Researcher: An arginine on a target helix stands out at this site, beside a mix of hydrophobic and charged side chains. The target is a YdhG-like domain-containing protein from Saganbacteria: MINSDSTLLTEKLKRKCSDRTQKLYLSLHKSIIRLAKNNIDFDIYPIYVTYYNIKTDRVFVIIYLNKDFLEVGFALNKKQKYKGVKDAGFMKYPGITKYIRIESHGDIGANIRKIMALSYVNVGENTD

The starting design is a 64-residue minibinder: VLSEEELERLIEQSKAYLRKNEDADAVVKKVELEDKDGEIRTYYLVVVKDEKGEFSVFLEEIIQ

Modeller: That arginine is the target's R34. All structures here, and all verdicts on binding, are computed rather than measured. A binder loop meets the target's R34 and K37, the binder's strands lie against the helical stretch from A110 to V121, and its tail reaches N77 and Q80. Each trial mutates the working design, the best one so far.

Researcher: How would E22A/D50S/F58Y change the binder's engagement with the target?

Modeller: It greatly weakens predicted engagement. Binder A22 keeps the backbone hydrogen bond to target R34, S50 loses a marginal contact with R113, and Y58 packs against A110 and K114 as phenylalanine does. Binder D25 even gains a salt bridge to R113, so the contacts don't explain the drop.

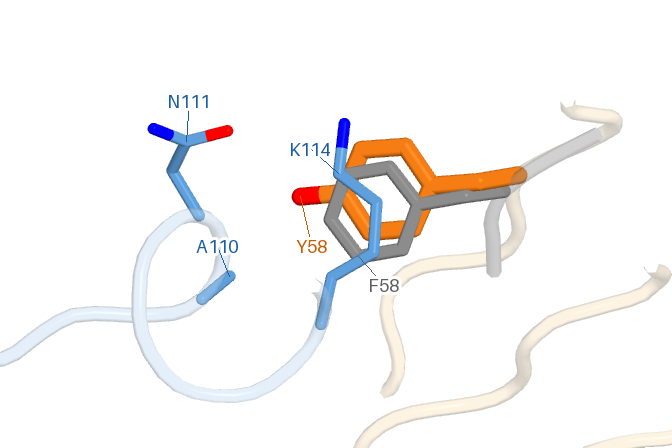
F58Y beside target A110, N111 and K114, with the old side chain gray, the new one orange and target residues blue. Here and below, any dashes link polar atoms that lie close in one sampled model; the discussion ignores those that don't recur across predictions.

Researcher: Tell me whether Y44K affects binding.

Modeller: It seems to: predicted binding weakens sharply, and no reliable pose emerges. The binder's tyrosine covers target L118 and V121, a hydrophobic patch that probably suits a ring better than a flexible, charged lysine.

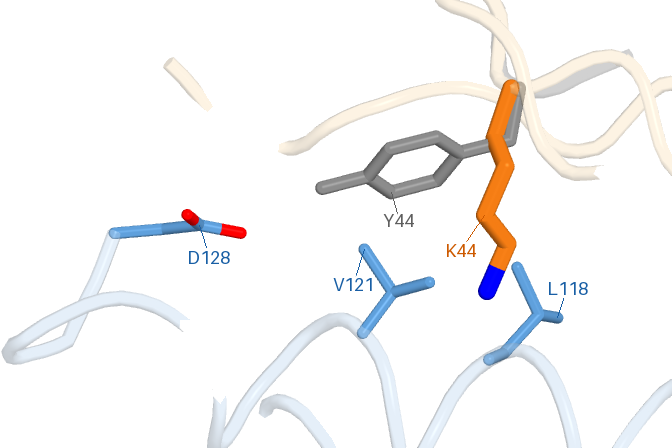
Y44K overlaid near target L118, V121 and D128.

Researcher: Does F58E/I63T/Q64E improve or worsen binding?

Modeller: Worsens it greatly in the prediction, leaving the placement uncertain. Binder F58 packs on target A110 and K114, I63 holds N77 and Q80, and Q64 has no stable partner. Replacing a packed ring with a charge is a plausible cause, but these mutations can't be separated.

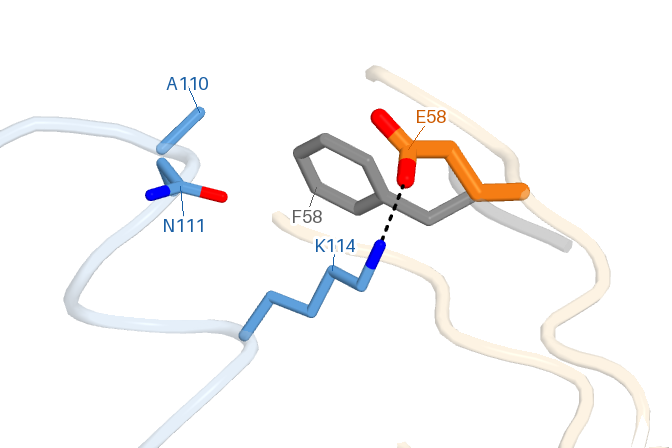
F58E near target A110, N111 and K114.

Researcher: Is the Y44F/D50L/F58L variant's binding stronger or weaker?

Modeller: Much weaker, as modelled, again without a dependable pose. The binder gives up a hydroxyl near target L118 and V121, an acid near R113, and the ring against A110 and K114. Hydrophobic character alone is apparently not enough.

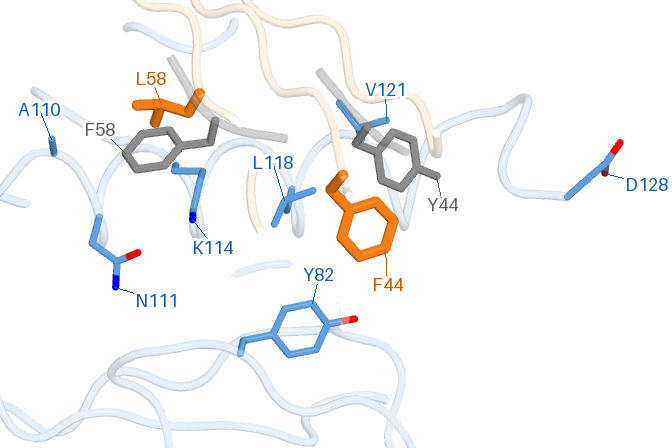
Y44F and F58L with target A110, K114, L118 and V121.

Researcher: What would D25S do to engagement?

Modeller: It strengthens predicted engagement and joins the working design. This binder loop position gives up its salt bridge to target R34 but keeps its packing and backbone pairing there. Serine adds hydrogen bonds to the backbone of R34 and L35, and binder D23 gains bonds to K37 and N38. Binder E22, Y44 and V48 each shed a contact, yet a small hydroxyl gripping the backbone appears to outweigh the losses.

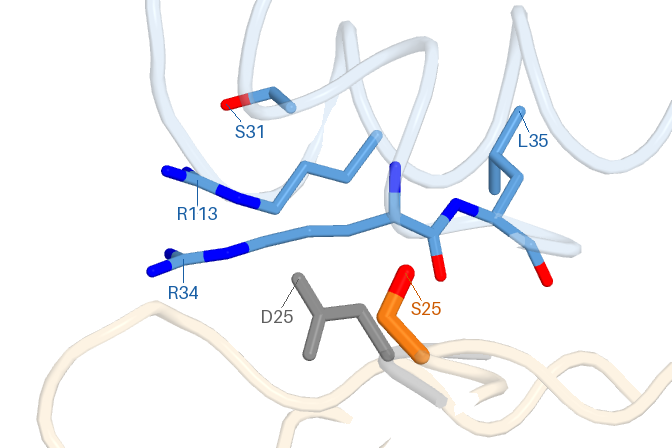
D25S beside target S31, R34 and L35.

Researcher: Does S25T/F58Y/I62V affect binding?

Modeller: It seems to: computed binding falls steeply. Binder T25 still rests on target R34 but loses serine's hydrogen bonds, and D23 lets go of K37 and N38, pairing with R34 instead. Y58 packs as before, and V62 loses a faint contact with Q80. Threonine's methyl may crowd the loop, though F58Y now features in another large drop.

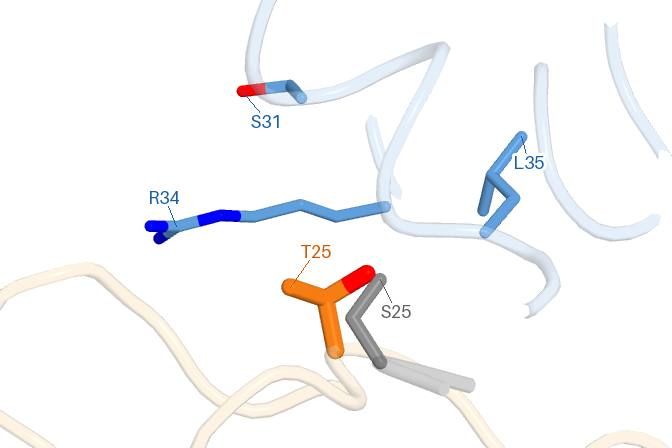
S25T beside target S31, R34 and L35.

Researcher: Can you tell me whether A24N/V46W/V48E improves or worsens binding?

Modeller: Worsens it markedly, with no trustworthy pose predicted. Binder A24 only grazes the target, whereas the valines on the second strand fit against R113, K114 and L118. Tryptophan may be too large there, and glutamate too polar despite the nearby positive charges.

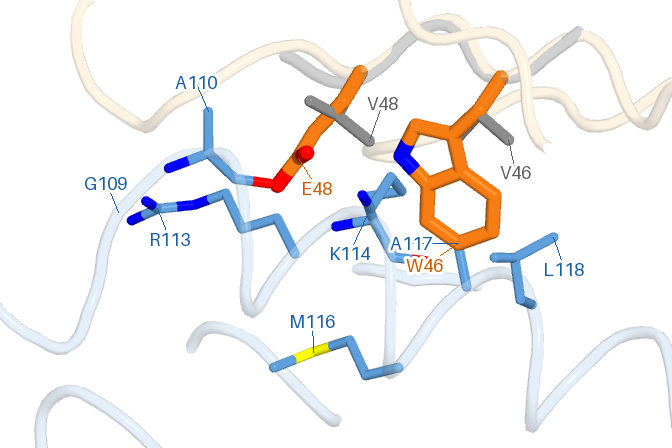
V46W and V48E overlaid near target R113, K114 and L118.

Researcher: Stronger or weaker for A24L/Y44H/F55L?

Modeller: Stronger, by prediction, and all three are carried forward. Binder L24 packs against target A36 and K37, beyond alanine's reach. H44 covers L118, regains V121 and hydrogen-bonds to E125, so its polar ring plausibly suits the edge of that patch. Position 55 stays off the interface. Binder S25 and E51 gain bonds to S31 and S27 respectively, while D23 releases K37 and N38. No single mutation can claim the gain.

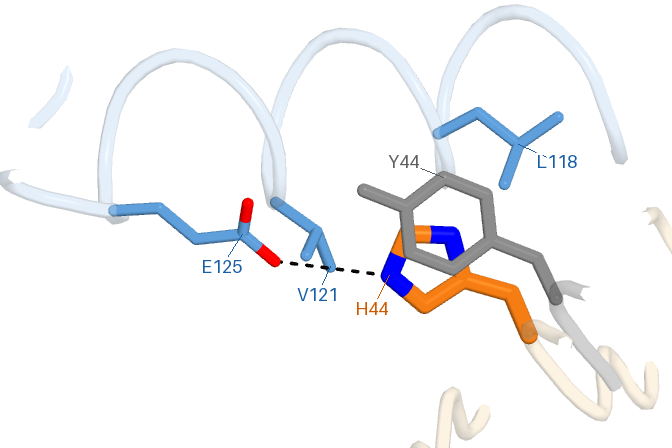
Y44H with target L118, V121 and E125.

Researcher: How would F58H/E60Q/I63K change engagement?

Modeller: It weakens modelled engagement severely. Binder H58 still packs on target A110 and K114, but Q60 reduces the K114 salt bridge to a hydrogen bond, while adding contact with Y82. K63 loses the tail's backbone bonds to N77 and Q80. The lost charge pair and looser tail could both contribute.

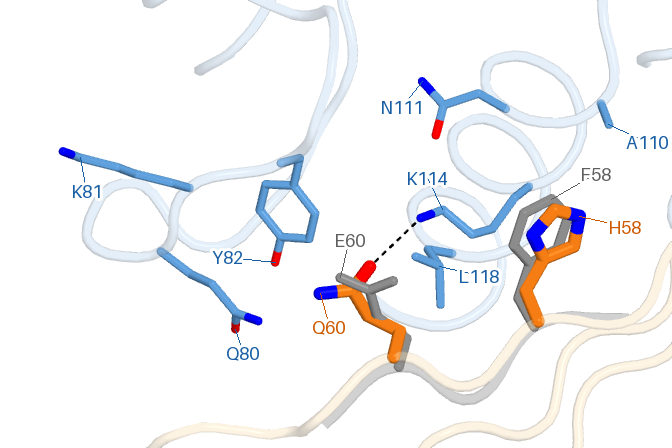
E60Q and F58H with target Y82, A110, K114 and L118.

Researcher: Tell me whether K49F/E51K/I63F affects binding.

Modeller: It seems to: expected binding is far weaker. Binder position 49 only brushes target R113 either way. K51 loses glutamate's hydrogen bond to S27 and brings a positive charge near R113. F63 packs on Q80 without the backbone bonds, perhaps because its bulk shifts the tail.

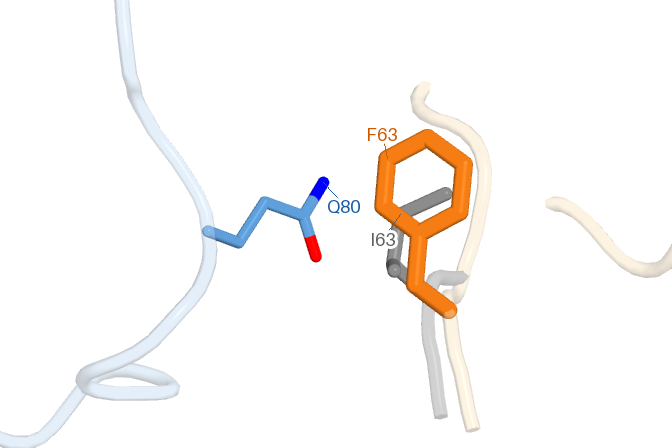
I63F beside target Q80.

Researcher: Does V28L improve or worsen binding?

Modeller: Worsens it greatly, according to the prediction. Leucine on the binder's first strand touches target A117 and V121 just as valine does, but binder V46 loses L118. I infer a tight fit, in which one extra carbon pushes the neighbouring strand away.

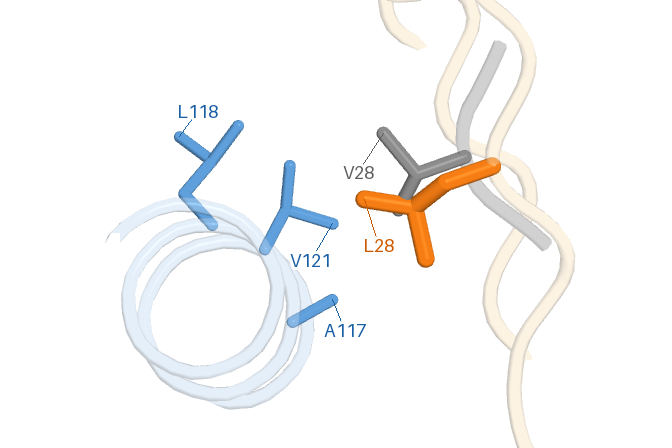
V28L against target A117, L118 and V121.

Researcher: Pick the word for E22D/V46A/Q64A: stronger or weaker?

Modeller: Weaker, as computed. Binder positions 22 and 64 contribute little before or after. A46 loses target L118 and scarcely reaches K114, although binder V48 picks up K114. An underfilled space at 46 is the likeliest explanation.

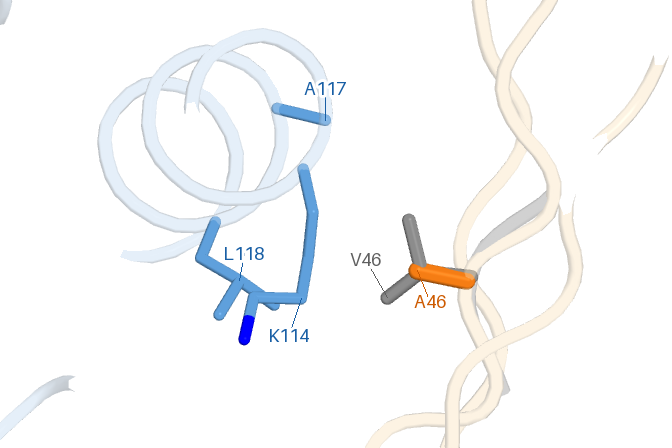
V46A near target K114, A117 and L118.

Researcher: What would D23E/V28I/E60F do to engagement?

Modeller: It greatly weakens predicted engagement, and the binder docks differently. Its salt bridges from D23 to target R34 and from E60 to K114 disappear. E23 now meets N126, I28 slides toward T127 and D128, and F60 lies among Y82, N111, K114 and I115. These contacts belong to another pose, so they say little about each mutation's fit in the original.

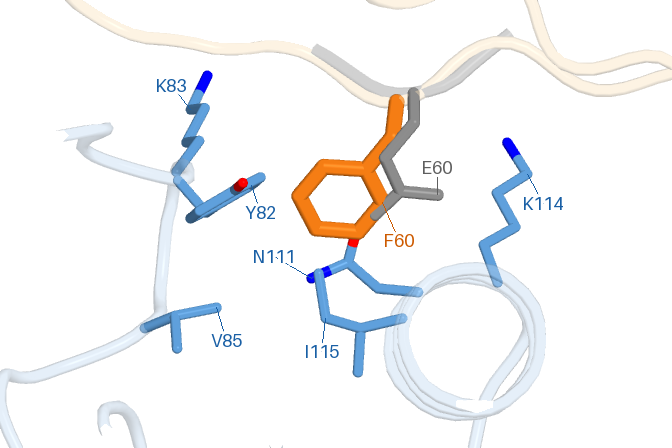
E60F with target Y82, N111, K114 and I115.

Researcher: Does L24Q affect binding?

Modeller: It seems to: modelled binding weakens. The binder's leucine packs on target A36 and K37, while glutamine merely skims R34 and L35. Binder H44 also loses V121, and I63 its bond to N77. This lone mutation suggests that hydrophobic packing at 24 helps seat the binder.

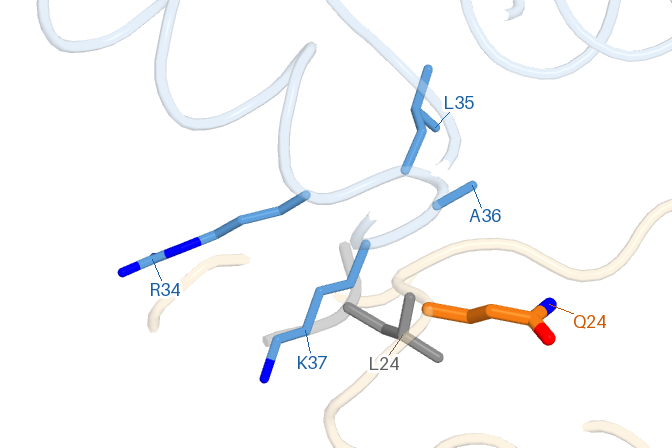
L24Q near target R34, L35, A36 and K37.

Researcher: Does I63V improve or worsen binding?

Modeller: Neither; the prediction looks neutral, and the working design keeps isoleucine. Valine preserves the tail's backbone bonds to target N77 and Q80 and its packing on Q80, though binder H44 slips off V121. Both side chains branch at the beta carbon, which may help shape the tail.

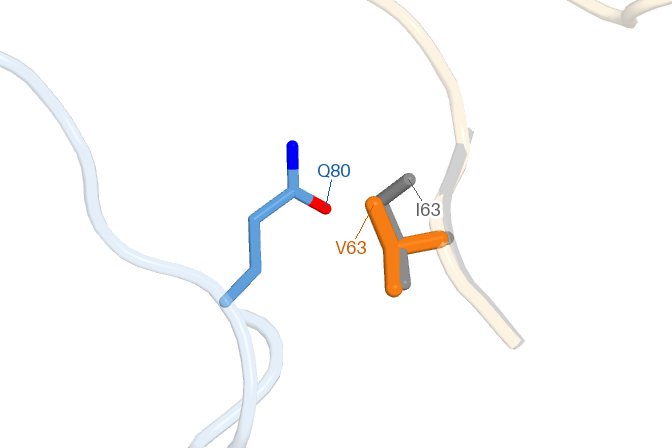
I63V beside target Q80.

Researcher: Is L24V/K52N/I63L stronger or weaker?

Modeller: Weaker, in the model. The shorter binder V24 keeps target K37 but misses A36, and position 52 has no lasting contact either way. L63 packs on Q80 but loses the backbone bonds, which fits the idea about branching. Either loss could matter.

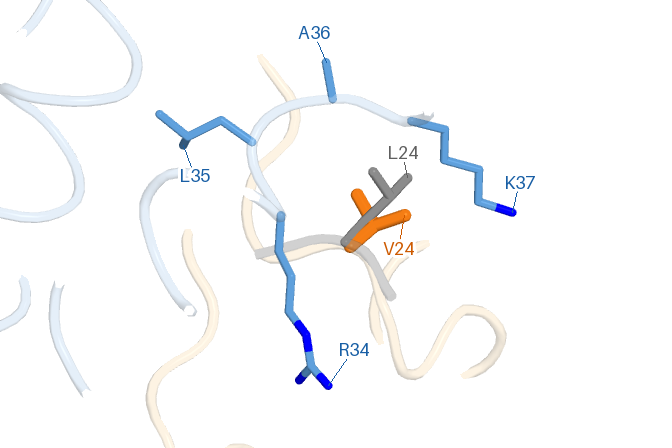
L24V near target A36 and K37.

Researcher: How would L24D/S25Y/H44W change engagement?

Modeller: It sharply weakens computed engagement. Binder D24 leaves the target. Y25 packs on and hydrogen-bonds to target R34, but serine's backbone bonds are gone. W44 covers L118 and V121 without bonding to E125. New salt bridges, from binder K30 to D128 and binder E51 to R113, apparently don't compensate.

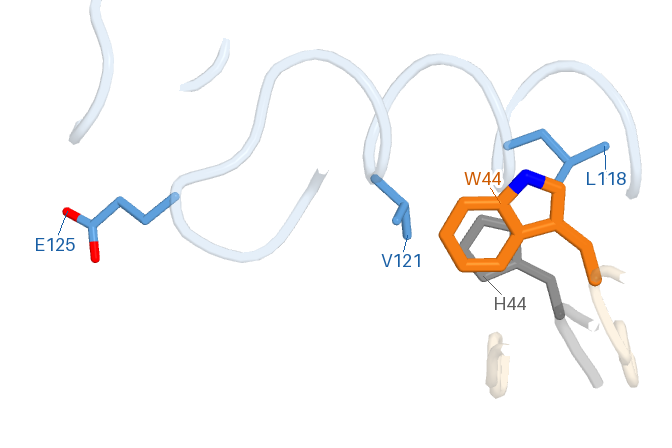
H44W with target L118, V121 and E125.

Researcher: Tell me whether S25H/V46I/E51R affects binding.

Modeller: It seems to: predicted binding weakens. Binder H25 keeps the packing and backbone pairing with target R34, but lacks serine's side-chain bonds to the backbone of S31 and R34. I46 packs as valine does, and R51 trades S27 for H105. Losing the hydroxyl is a reasonable suspect, though unproven.

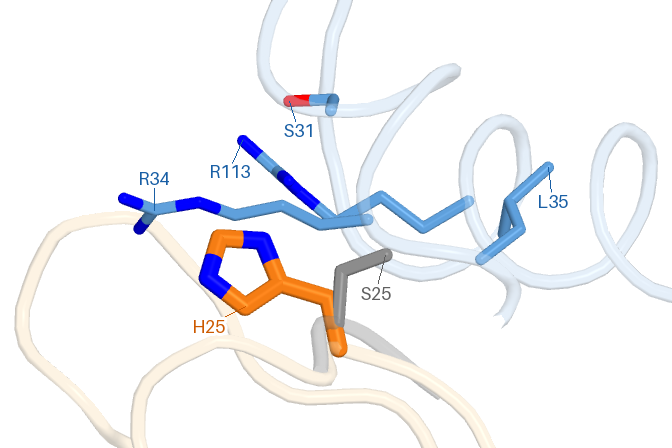
S25H beside target S31, R34 and L35.

Researcher: Does A26E improve or worsen binding?

Modeller: Worsens it greatly in the prediction, with no convincing pose. Alanine on the binder's first strand lightly touches target R34, L35 and A117. That light contact probably conceals a space too cramped and nonpolar for glutamate.

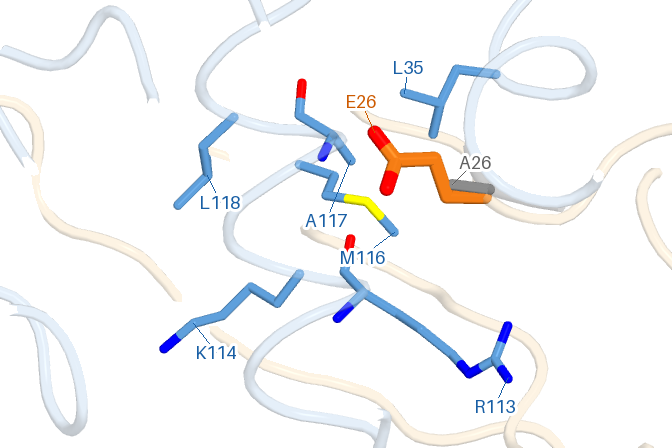
A26E overlaid near target L35, R113 and A117.

Researcher: Which design is best overall?

Modeller: The one carrying A24L/D25S/Y44H/F55L, which has a confidently modelled interface and is predicted to bind far better than the start: VLSEEELERLIEQSKAYLRKNEDLSAVVKKVELEDKDGEIRTYHLVVVKDEKGELSVFLEEIIQ

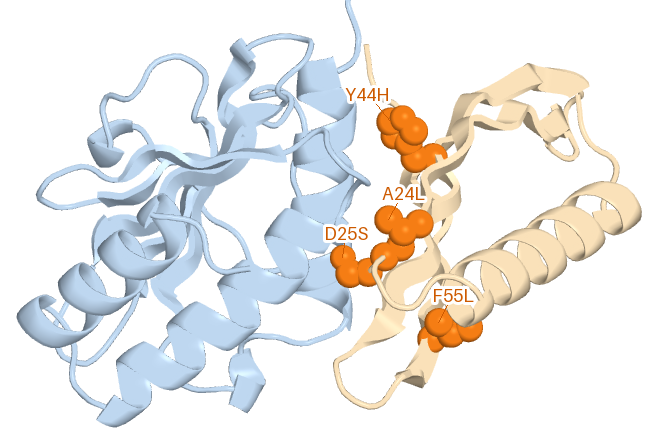
The final complex, with the target pale blue, the binder pale orange and side chains that differ from the start as orange spheres.

Researcher: So what does this target want from a binder?

Modeller: In the binder's loop, the predictions favor leucine at 24 against target A36 and K37, serine at 25 bonding to the backbone of S31 and R34, and D23 pairing with R34's charge. On the strands they favor compact side chains: alanine at 26 and valines at 28, 46 and 48, facing the target's helical stretch from A110 to V121.

Around those, the best design has H44 over target L118 and V121 and bonded to E125, F58 on A110 and K114, E60 paired with K114, and E51 bonded to S27, although the evidence for these comes mostly from combined mutations. Isoleucine or valine at 63 keeps the tail's backbone on N77 and Q80.

The predictions argue against glutamate at 26, leucine at 28, lysine at 44 and polar side chains at 24. Less directly, they discourage anything bulkier than serine at 25 or smaller than valine at 46. Close fit and backbone hydrogen bonds appear to count for more here than extra salt bridges.